The target is the bacterial large ribosomal subunit protein uL24: MKKTHVKTDDEVVVLAGADKGKRGKVIQVLRNEDRVIVEGIRVQKKHEKKSQLNPQGAIVEREGPIHISNVMLAEKYDAKHGGAEAPAEEAPAEEAVAENAEG

The starting antibody Fv, numbered sequentially along each chain, is: VH: QVQLVQSGAEVKKPGASVKVSCKASGDSFRSTNMHWVRQAPGQGLEWIGYIIPYDGETFYNQKFKNRVTMTRDTSTSTAYMELSRLRSEDTAVYYCARAEKSYDDDDDLDVIWGQGTTLTVSS VL: DIQMTQSPSSLSASVGDRVTITCKASQSLYDEDQNYLNWYQQKPGKAPKLLIYAASNLTSGVPSRFSGSGSGTDFTLTISPVQAEDFATYYCQQGAKLPITFGAGTKLELK

A model of the two together, with the target as the first chain:
């Protein structure tokens, strides 16, 4: 089994691509593909036809996979870029600015 | 795995309104529809409707026409169902439910349900 | 609306028995290579749990003693052999056409 640096429910920061700098929770790790699904990242419009529990079809938004090397645990990212005891992975960019004001 | 956590029990008088919330975690809120189903004491399951989180489009059971409003807040991954002009017959447990979809190639389906919200409507 | 007629409304069984529950739809549930018929289990005080989708597919984690069969309007849930944890109420549900509708339920009780 291939080991990965992130797991389901981890908060991560995207390191590259169109979503660089964005944060999200890991929804699923696709270990055999070296990919990860991150909430709110690489969101794609999908036209779903009729299916179970979707009797009228729908347009939905669903995350596409990104390469796992392009994410870093938010806690680790914040330690590198904040230099202080980071709050939980939910900390917004505004808190990082407030920490700079103190420093 | 997806979890759906609903707001707490409500006691209401006839004629009032109730708004039940359902917060999704562990999956993309906008990837599947959110259904609402109720169950009166000792009775079977009754479908109320669903909302499509992408655009907020709703489909309601005509039984609840003009009394139900479903909304969502995508920034908090929360769906809401509001039922107005309450009657004693609206006493039930209200559930939210949605399909769980894997991002793998496998076609496997599960349905995740909230824990239920008990509504008591009494005069 | 598609009406779902579920029978029996209740039955008693012993551990080890074979149990059959039926569900009949007022219109065909078959469309584009699948049946829009699901089976749920519900224990008192708990939300329903999906057992079988598309008439015959077991949801992941559901024991193989549960099986579903049928197509179109006539569907069957079979439990064989019944285990102690299977005493519950079972519902069929159609998703072929709005409004989504459920059968009235079948309560499986310990004899």
């Amino acid at each position: 089994m291939k080991k990965t640096h992130v797991k389901t429910d981890d908060e991560v920061v995207v390191l590259a691509g169109a979503d660089k700098g964005k944060r999200g929770k890991v929804i699923q790790v696709l270990r055999n593909e070296d990919r990860v699904i991150v909430e709110g990242i690489r969101v794609q419009k999908k036209h779903e036809k009729k299916s179970q529990l979707n009797p009228q079809g729908a347009i939905v938004e669903r995350e596409g996979p990104i390469h796992i090397s392009n994410v870093m645990l938010a806690e680790k990212y914040d330690a590198k870029h904040g230099g202080a005891e980071a709050p939980a992975e939910e900390a917004p960019a505004e808190e990082a600015v407030a920490e700079n004001a103190e420093g | 795995q997806v979890q759906l956590v609903q707001s707490g029990a409500e006691v209401k008088k006839p004629g009032a309104s109730v708004k039940v919330s359902c917060k999704a975690s562990g999956d993309s809120f906008r990837s599947t529809n959110m259904h609402w189903v109720r169950q009166a004491p000792g009775q079977g399951l009754e479908w109320i409707g669903y909302i499509i989180p992408y655009d907020g489009e709703t489909f309601y059971n005509q039984k609840f026409k003009n009394r139900v409003t479903m909304t969502r807040d995508t920034s908090t991954s929360t769906a809401y169902m509001e039922l107005s002009r309450l009657r004693s017959e609206d006493t039930a447990v209200y559930y939210c439910a949605r399909a769980e979809k894997s991002y793998d190639d496998d076609d496997d389906l599960d349905v995740i349900w909230g824990q239920g919200t008990t509504l008591t409507v009494s005069s | 609306d598609i009406q779902m007629t579920q029978s029996p409304s209740s039955l008693s069984a012993s551990v080890g028995d074979r149990v059959t529950i039926t569900c009949k739809a007022s219109q065909s549930l078959y469309d584009e290579d699948q049946n829009y018929l699901n089976w749920y289990q519900q224990k008192p005080g708990k939300a329903p749990k999906l057992l079988i989708y598309a008439a015959s597919n077991l949801t992941s984690g559901v024991p193989s003693r549960f099986s579903g069969s049928g197509s179109g309007t006539d569907f069957t849930l079979t439990i064989s052999p019944v285990q102690a944890e299977d005493f519950a109420t079972y519902y069929c549900q159609q998703g072929a056409k709005l409004p989504i509708t459920f059968g009235a339920g079948t309560k499986l009780e310990l004899k």

All structures are computed, as is every verdict on whether binding rises, falls or holds; nothing here is measured.

The first candidate, light I100L, is predicted to leave binding about the same. The isoleucine has no steady contact, whereas leucine rests against target P55. Elsewhere, heavy Y54 reaches target K45, but heavy D27 comes near the like-charged target E63, which may offset the added packing. The starting design remains the parent.

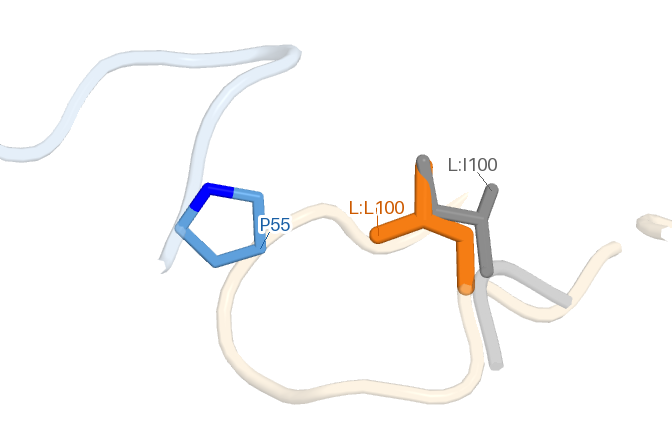
Light I100L beside target P55, with the old side chain gray, the new one orange and the target blue. Here and below, any dashes link polar atoms that lie close in one sampled model; the text follows the consensus of the predictions, so the two can differ.

Heavy H35K/Y54V with light Y36D is predicted to diminish binding sharply. In the parent, heavy H35 touches target L53 and hydrogen-bonds to its backbone, heavy Y54 covers target I59 to E61, and light Y36 lies along target K50 to Q52. The candidate cannot be placed reliably, so the loss of these three rings is only a plausible cause.

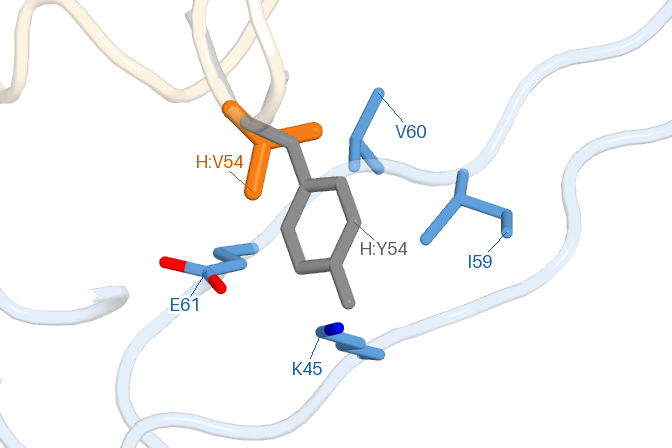
Heavy Y54V with target K45, I59, V60 and E61.

Combining heavy D27Y/S31Y with light Y36F diminishes predicted binding. Heavy D27 only grazes the target in the parent, while heavy S31 pairs backbone to backbone with target E61 and sits against R62. Tyrosine might crowd that close approach, but no trustworthy model of this complex is available to show it.

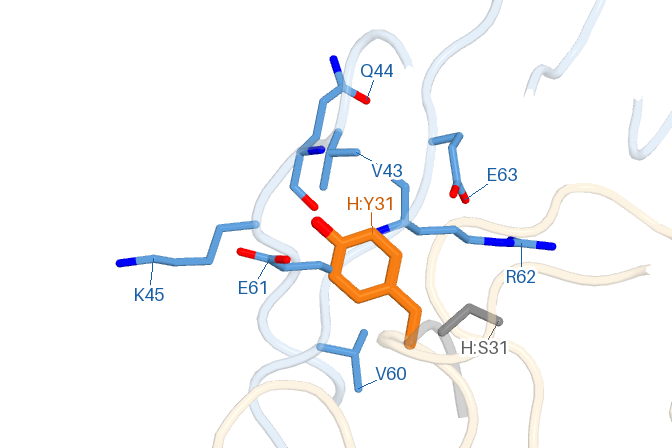
Heavy S31Y laid onto the parent's pose, with target V43 to K45 and V60 to E63.

Heavy R30T with light D31E/N38L is predicted to boost binding and becomes the parent. Threonine gives up arginine's salt bridge and packing with target E61, but keeps the backbone pairing and adds a hydrogen bond to that backbone. The longer light E31 retains the salt bridge to target K50 and now also packs against it. Light L38, like the asparagine, only brushes target Q52 and L53. The gain cannot be assigned to any one substitution.

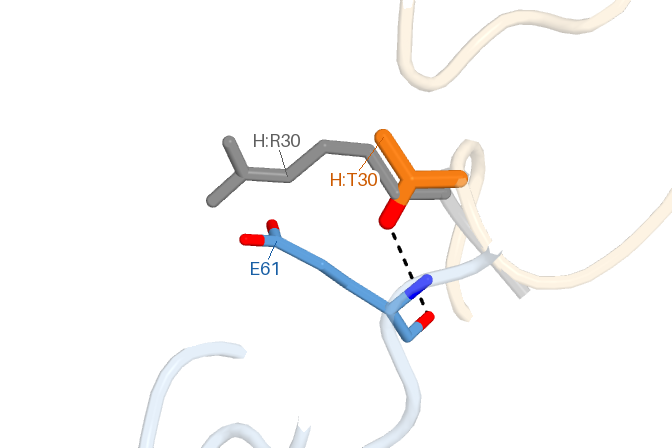
Heavy R30T next to target E61.

On its own, heavy Y103H is predicted to diminish binding greatly. The tyrosine spreads across target I27, Q28, I37, R62 and E63 and hydrogen-bonds to E63. The histidine candidate has no dependable bound structure, but its smaller, more polar ring probably cannot both cover the isoleucines and reach the glutamate.

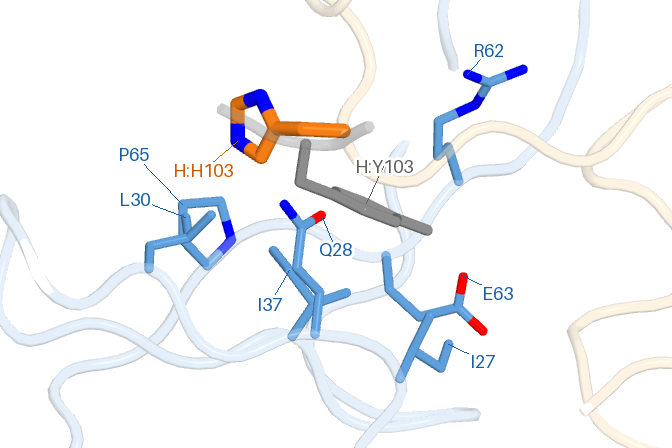
Heavy Y103H among target I27, Q28, L30, I37, R62, E63 and P65.

Next door, heavy D104Y severely diminishes predicted binding. The parent's aspartate hydrogen-bonds to target Q28. A bulky neutral ring may break that bond or disturb the loop carrying heavy Y103, though the candidate's placement is too uncertain to tell.

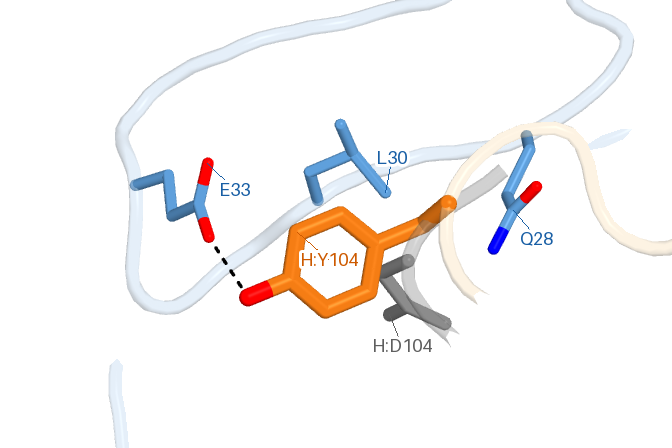
Heavy D104Y with target Q28, L30 and E33.

Heavy N33L is predicted to boost binding and is carried forward. Asparagine hydrogen-bonds to target N54 and the backbone of L53, whereas leucine simply packs against N54, and heavy Y103 loses its packing on target Q28. A buried amide must shed its water, so a nonpolar side chain of similar size may be the better bargain even without the hydrogen bonds.

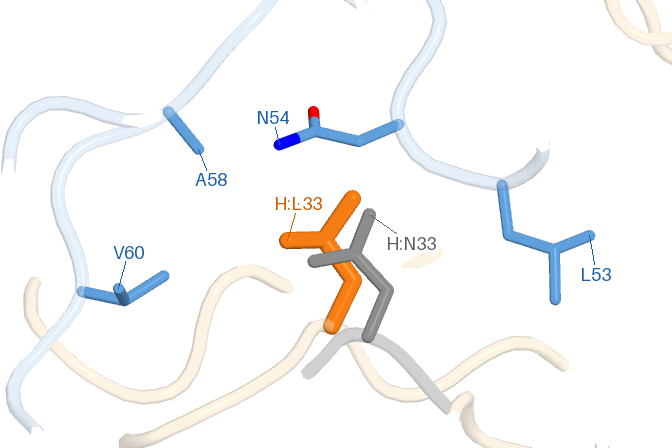
Heavy N33L near target L53, N54, A58 and V60.

With heavy I52N/A99I and light Y36F, predicted binding gets a boost, making this the new parent. Heavy N52 trades packing on target A58 for a hydrogen bond to the backbone of I59. Heavy I99 presses against target Q52 and L53, where alanine scarcely reached L53, and light F36 keeps the tyrosine's contacts. Fuller packing around target L53 and the new bond may together outweigh lost contacts, including those with target P55.

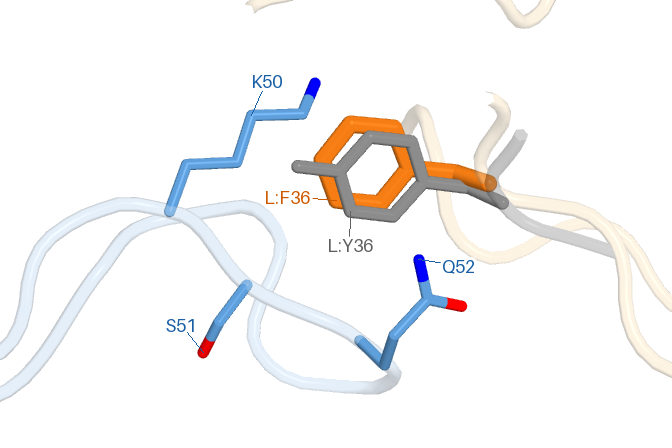
Light Y36F along target K50, S51 and Q52.

Heavy N52S/S102R plus light L98D is predicted to diminish binding steeply. Serine loses the bond to the target I59 backbone, and arginine leans on target Q28 instead of hydrogen-bonding to it. Light D98 bonds to target Q56 but gives up leucine's packing on P55 and Q56. Any of these exchanges could contribute.

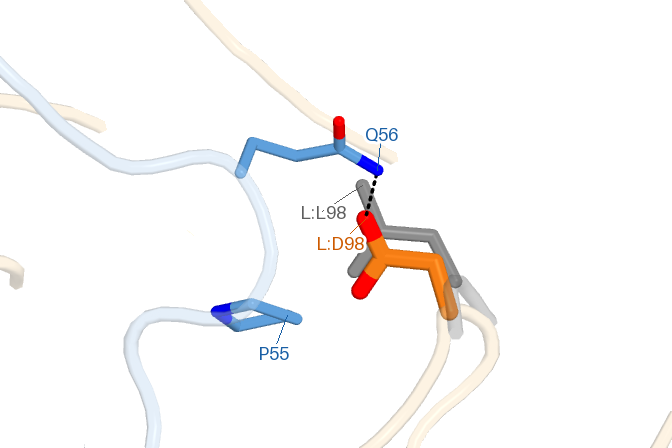
Light L98D beside target P55 and Q56.

For heavy S31T/Y103L with light N35F, the prediction is greatly diminished binding. Heavy T31 loses the backbone pairing with target E61, and heavy L103 keeps only target I27 from the tyrosine's broad patch. Light F35 preserves its backbone's bond to target Q52, so the heavy substitutions are the likelier causes.

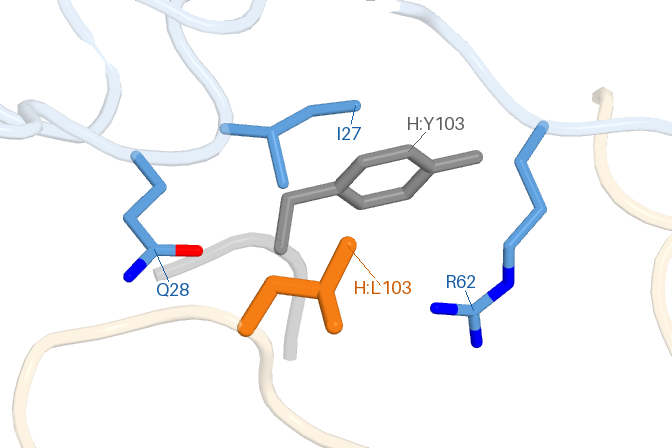
Heavy Y103L with target I27, Q28 and R62, the parent laid onto the new pose.

Heavy L33Q/Y54H/V111H is predicted to diminish binding by a wide margin. Heavy H54 keeps the tyrosine's packing and adds a hydrogen bond to target E61. However, heavy Q33 only skims target N54, and neither heavy H111 nor heavy H35 packs against target L53. The polar replacements appear to loosen the hold on this target loop.

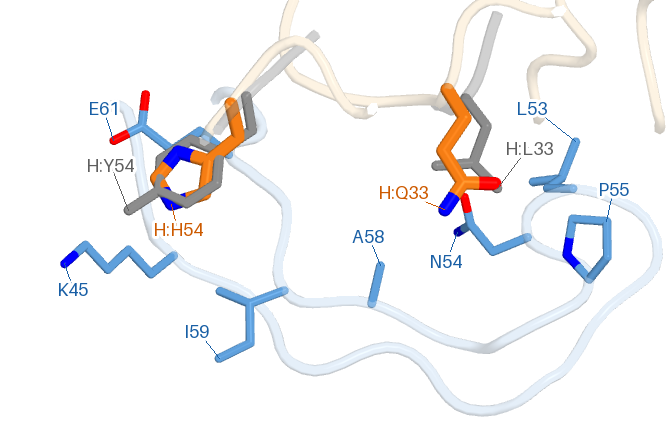
Heavy L33Q/Y54H with target K45, L53, N54, P55, A58, I59 and E61.

Light L98Q leaves predicted binding essentially unchanged and is not kept. Glutamine lies against target P55 and Q56 as leucine does and adds a hydrogen bond to Q56. That bond may do little more than replace bonds to water.

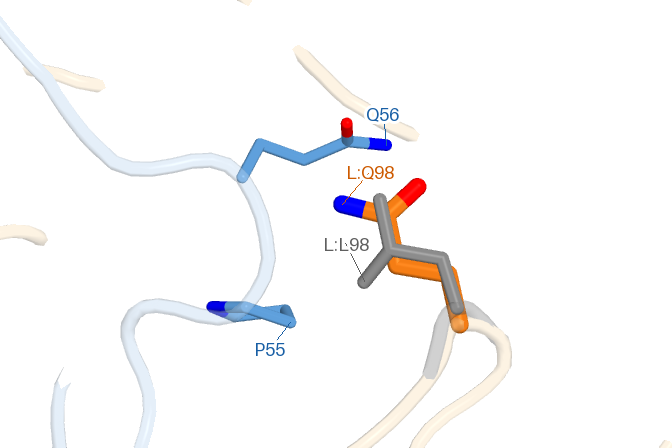
Light L98Q against target P55 and Q56.

Heavy T30K/Y103S with light L98Y strongly diminishes computed binding. Lysine forms a salt bridge with target E61, and light Y98 maintains the packing on target P55 and Q56, but heavy S103 retains only a faint touch on target Q28. New salt bridges from heavy D104 to target K46 and R62 do not rescue the candidate. Losing the ring of heavy Y103 probably dominates, in line with the histidine and leucine results.

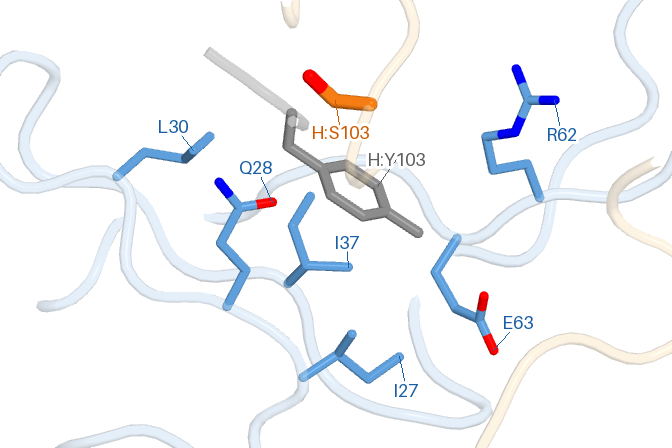
Heavy Y103S with target I27, Q28, L30, I37, R62 and E63.

Together, heavy S31Y and light E31D/A96R are predicted to diminish binding. Heavy Y31 keeps serine's contacts, but heavy Y103 loses its packing on target I27 and its bond to E63, bonding to R62 instead. At target K50, light D31 keeps the salt bridge without the packing, and light R96 loses the bond made by alanine's backbone. Either region could account for the decline.

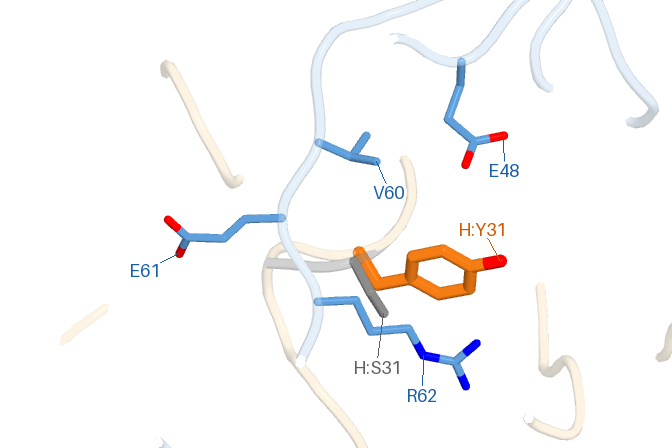
Heavy S31Y near target E48, V60, E61 and R62.

Heavy S102D with light F36Y/K97S is expected to hold binding roughly level, so the parent stays. Aspartate takes over serine's hydrogen bond to target Q28, either ring at light 36 covers target K50 to Q52, and light 97 hardly meets target P55 in either form. The tyrosine hydroxyl seems to matter little here.

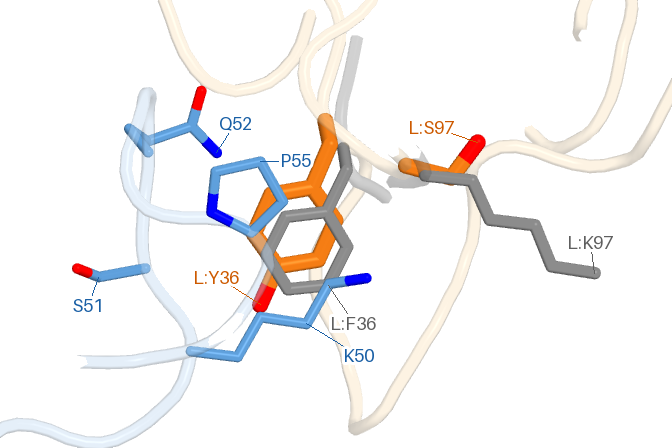
Light F36Y/K97S with target K50, S51, Q52 and P55.

Introducing heavy H35W/I99W and light L98F is predicted to diminish binding. Both tryptophans contact target L53, but histidine's bond to its backbone disappears, and heavy 99 shifts from target Q52 to N54. Light F98 packs much as leucine does. Two large rings may be more than the space around target L53 comfortably holds.

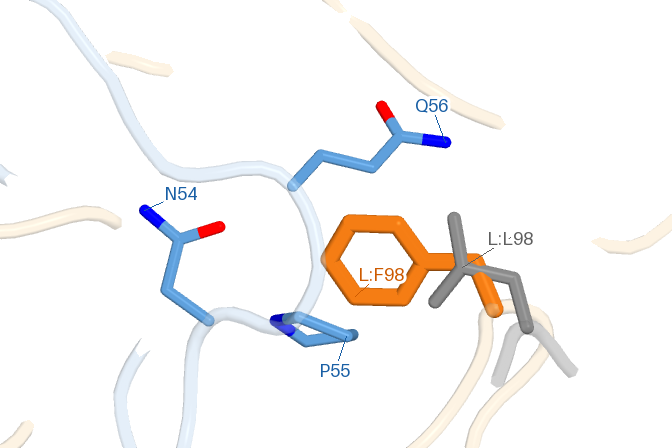
Light L98F beside target N54, P55 and Q56.

The single substitution heavy S31W diminishes predicted binding. Tryptophan reaches target I27 and I37 and hydrogen-bonds to E63, but the backbone pairing with target E61 is lost. So are the bonds from heavy S28, K101 and S102 to target E63, R62 and Q28, respectively. The added bulk apparently displaces more than it supplies.

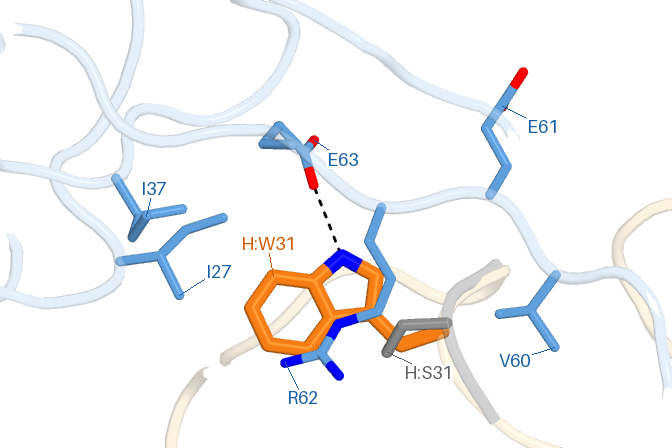
Heavy S31W among target I27, I37 and V60 to E63.

Heavy V111D is predicted to diminish binding. Valine packs against target L53, whereas aspartate makes no lasting contact, and heavy H35 also loses its packing there. A carboxylate is probably a poor neighbor for this leucine, and new light-chain contacts with target Q52 and P55 do not make up the difference.

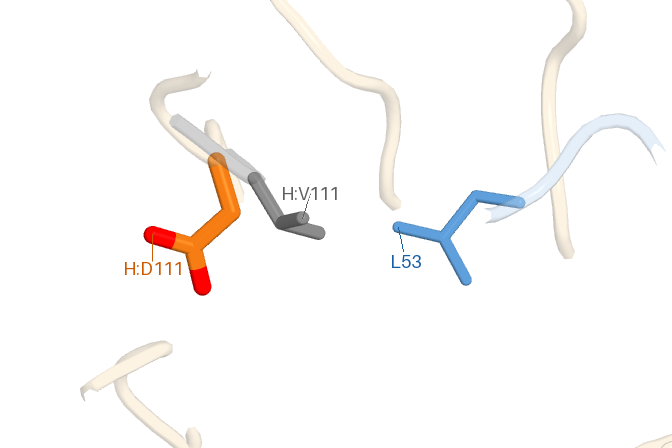
Heavy V111D next to target L53.

The best design overall is the eighth candidate, which carries heavy R30T/N33L/I52N/A99I and light D31E/Y36F/N38L. It is predicted to bind far better than the start, with moderate confidence in the modelled interface.

Its sequence is: VH: QVQLVQSGAEVKKPGASVKVSCKASGDSFTSTLMHWVRQAPGQGLEWIGYINPYDGETFYNQKFKNRVTMTRDTSTSTAYMELSRLRSEDTAVYYCARIEKSYDDDDDLDVIWGQGTTLTVSS VL: DIQMTQSPSSLSASVGDRVTITCKASQSLYEEDQNFLLWYQQKPGKAPKLLIYAASNLTSGVPSRFSGSGSGTDFTLTISPVQAEDFATYYCQQGAKLPITFGAGTKLELK

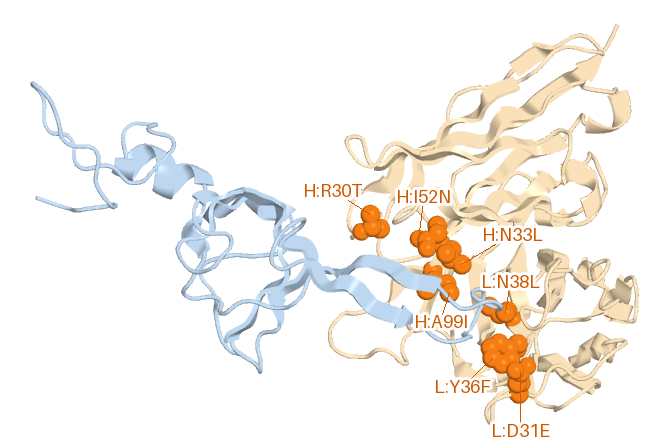
The final complex, with the target pale blue, the binder pale orange and side chains that differ from the start as orange spheres.

The predictions favor a binder that grips both the target's strands and its K50 to Q56 loop. On the strands, they favor tyrosine at heavy 103 over target I27, I37, R62 and E63, flanked by serine or aspartate at heavy 102 and aspartate at heavy 104. Heavy T30, S31 and N52 supply hydrogen bonds to the target backbone at E61 and I59, while the ring of heavy Y54 covers that stretch.

At the loop, they favor medium-sized aliphatic side chains at heavy 33, 99 and 111 around target L53 and N54, with heavy H35 bonding to the backbone. Glutamate at light 31 suits target K50, phenylalanine or tyrosine serves at light 36, and leucine or glutamine at light 98 covers target P55 and Q56.

They argue against shrinking heavy Y103, placing large rings at heavy 31 or 104, and putting charge or excessive bulk beside target L53. Extra hydrogen bonds and salt bridges bring no predicted gain in candidates that give up these core contacts.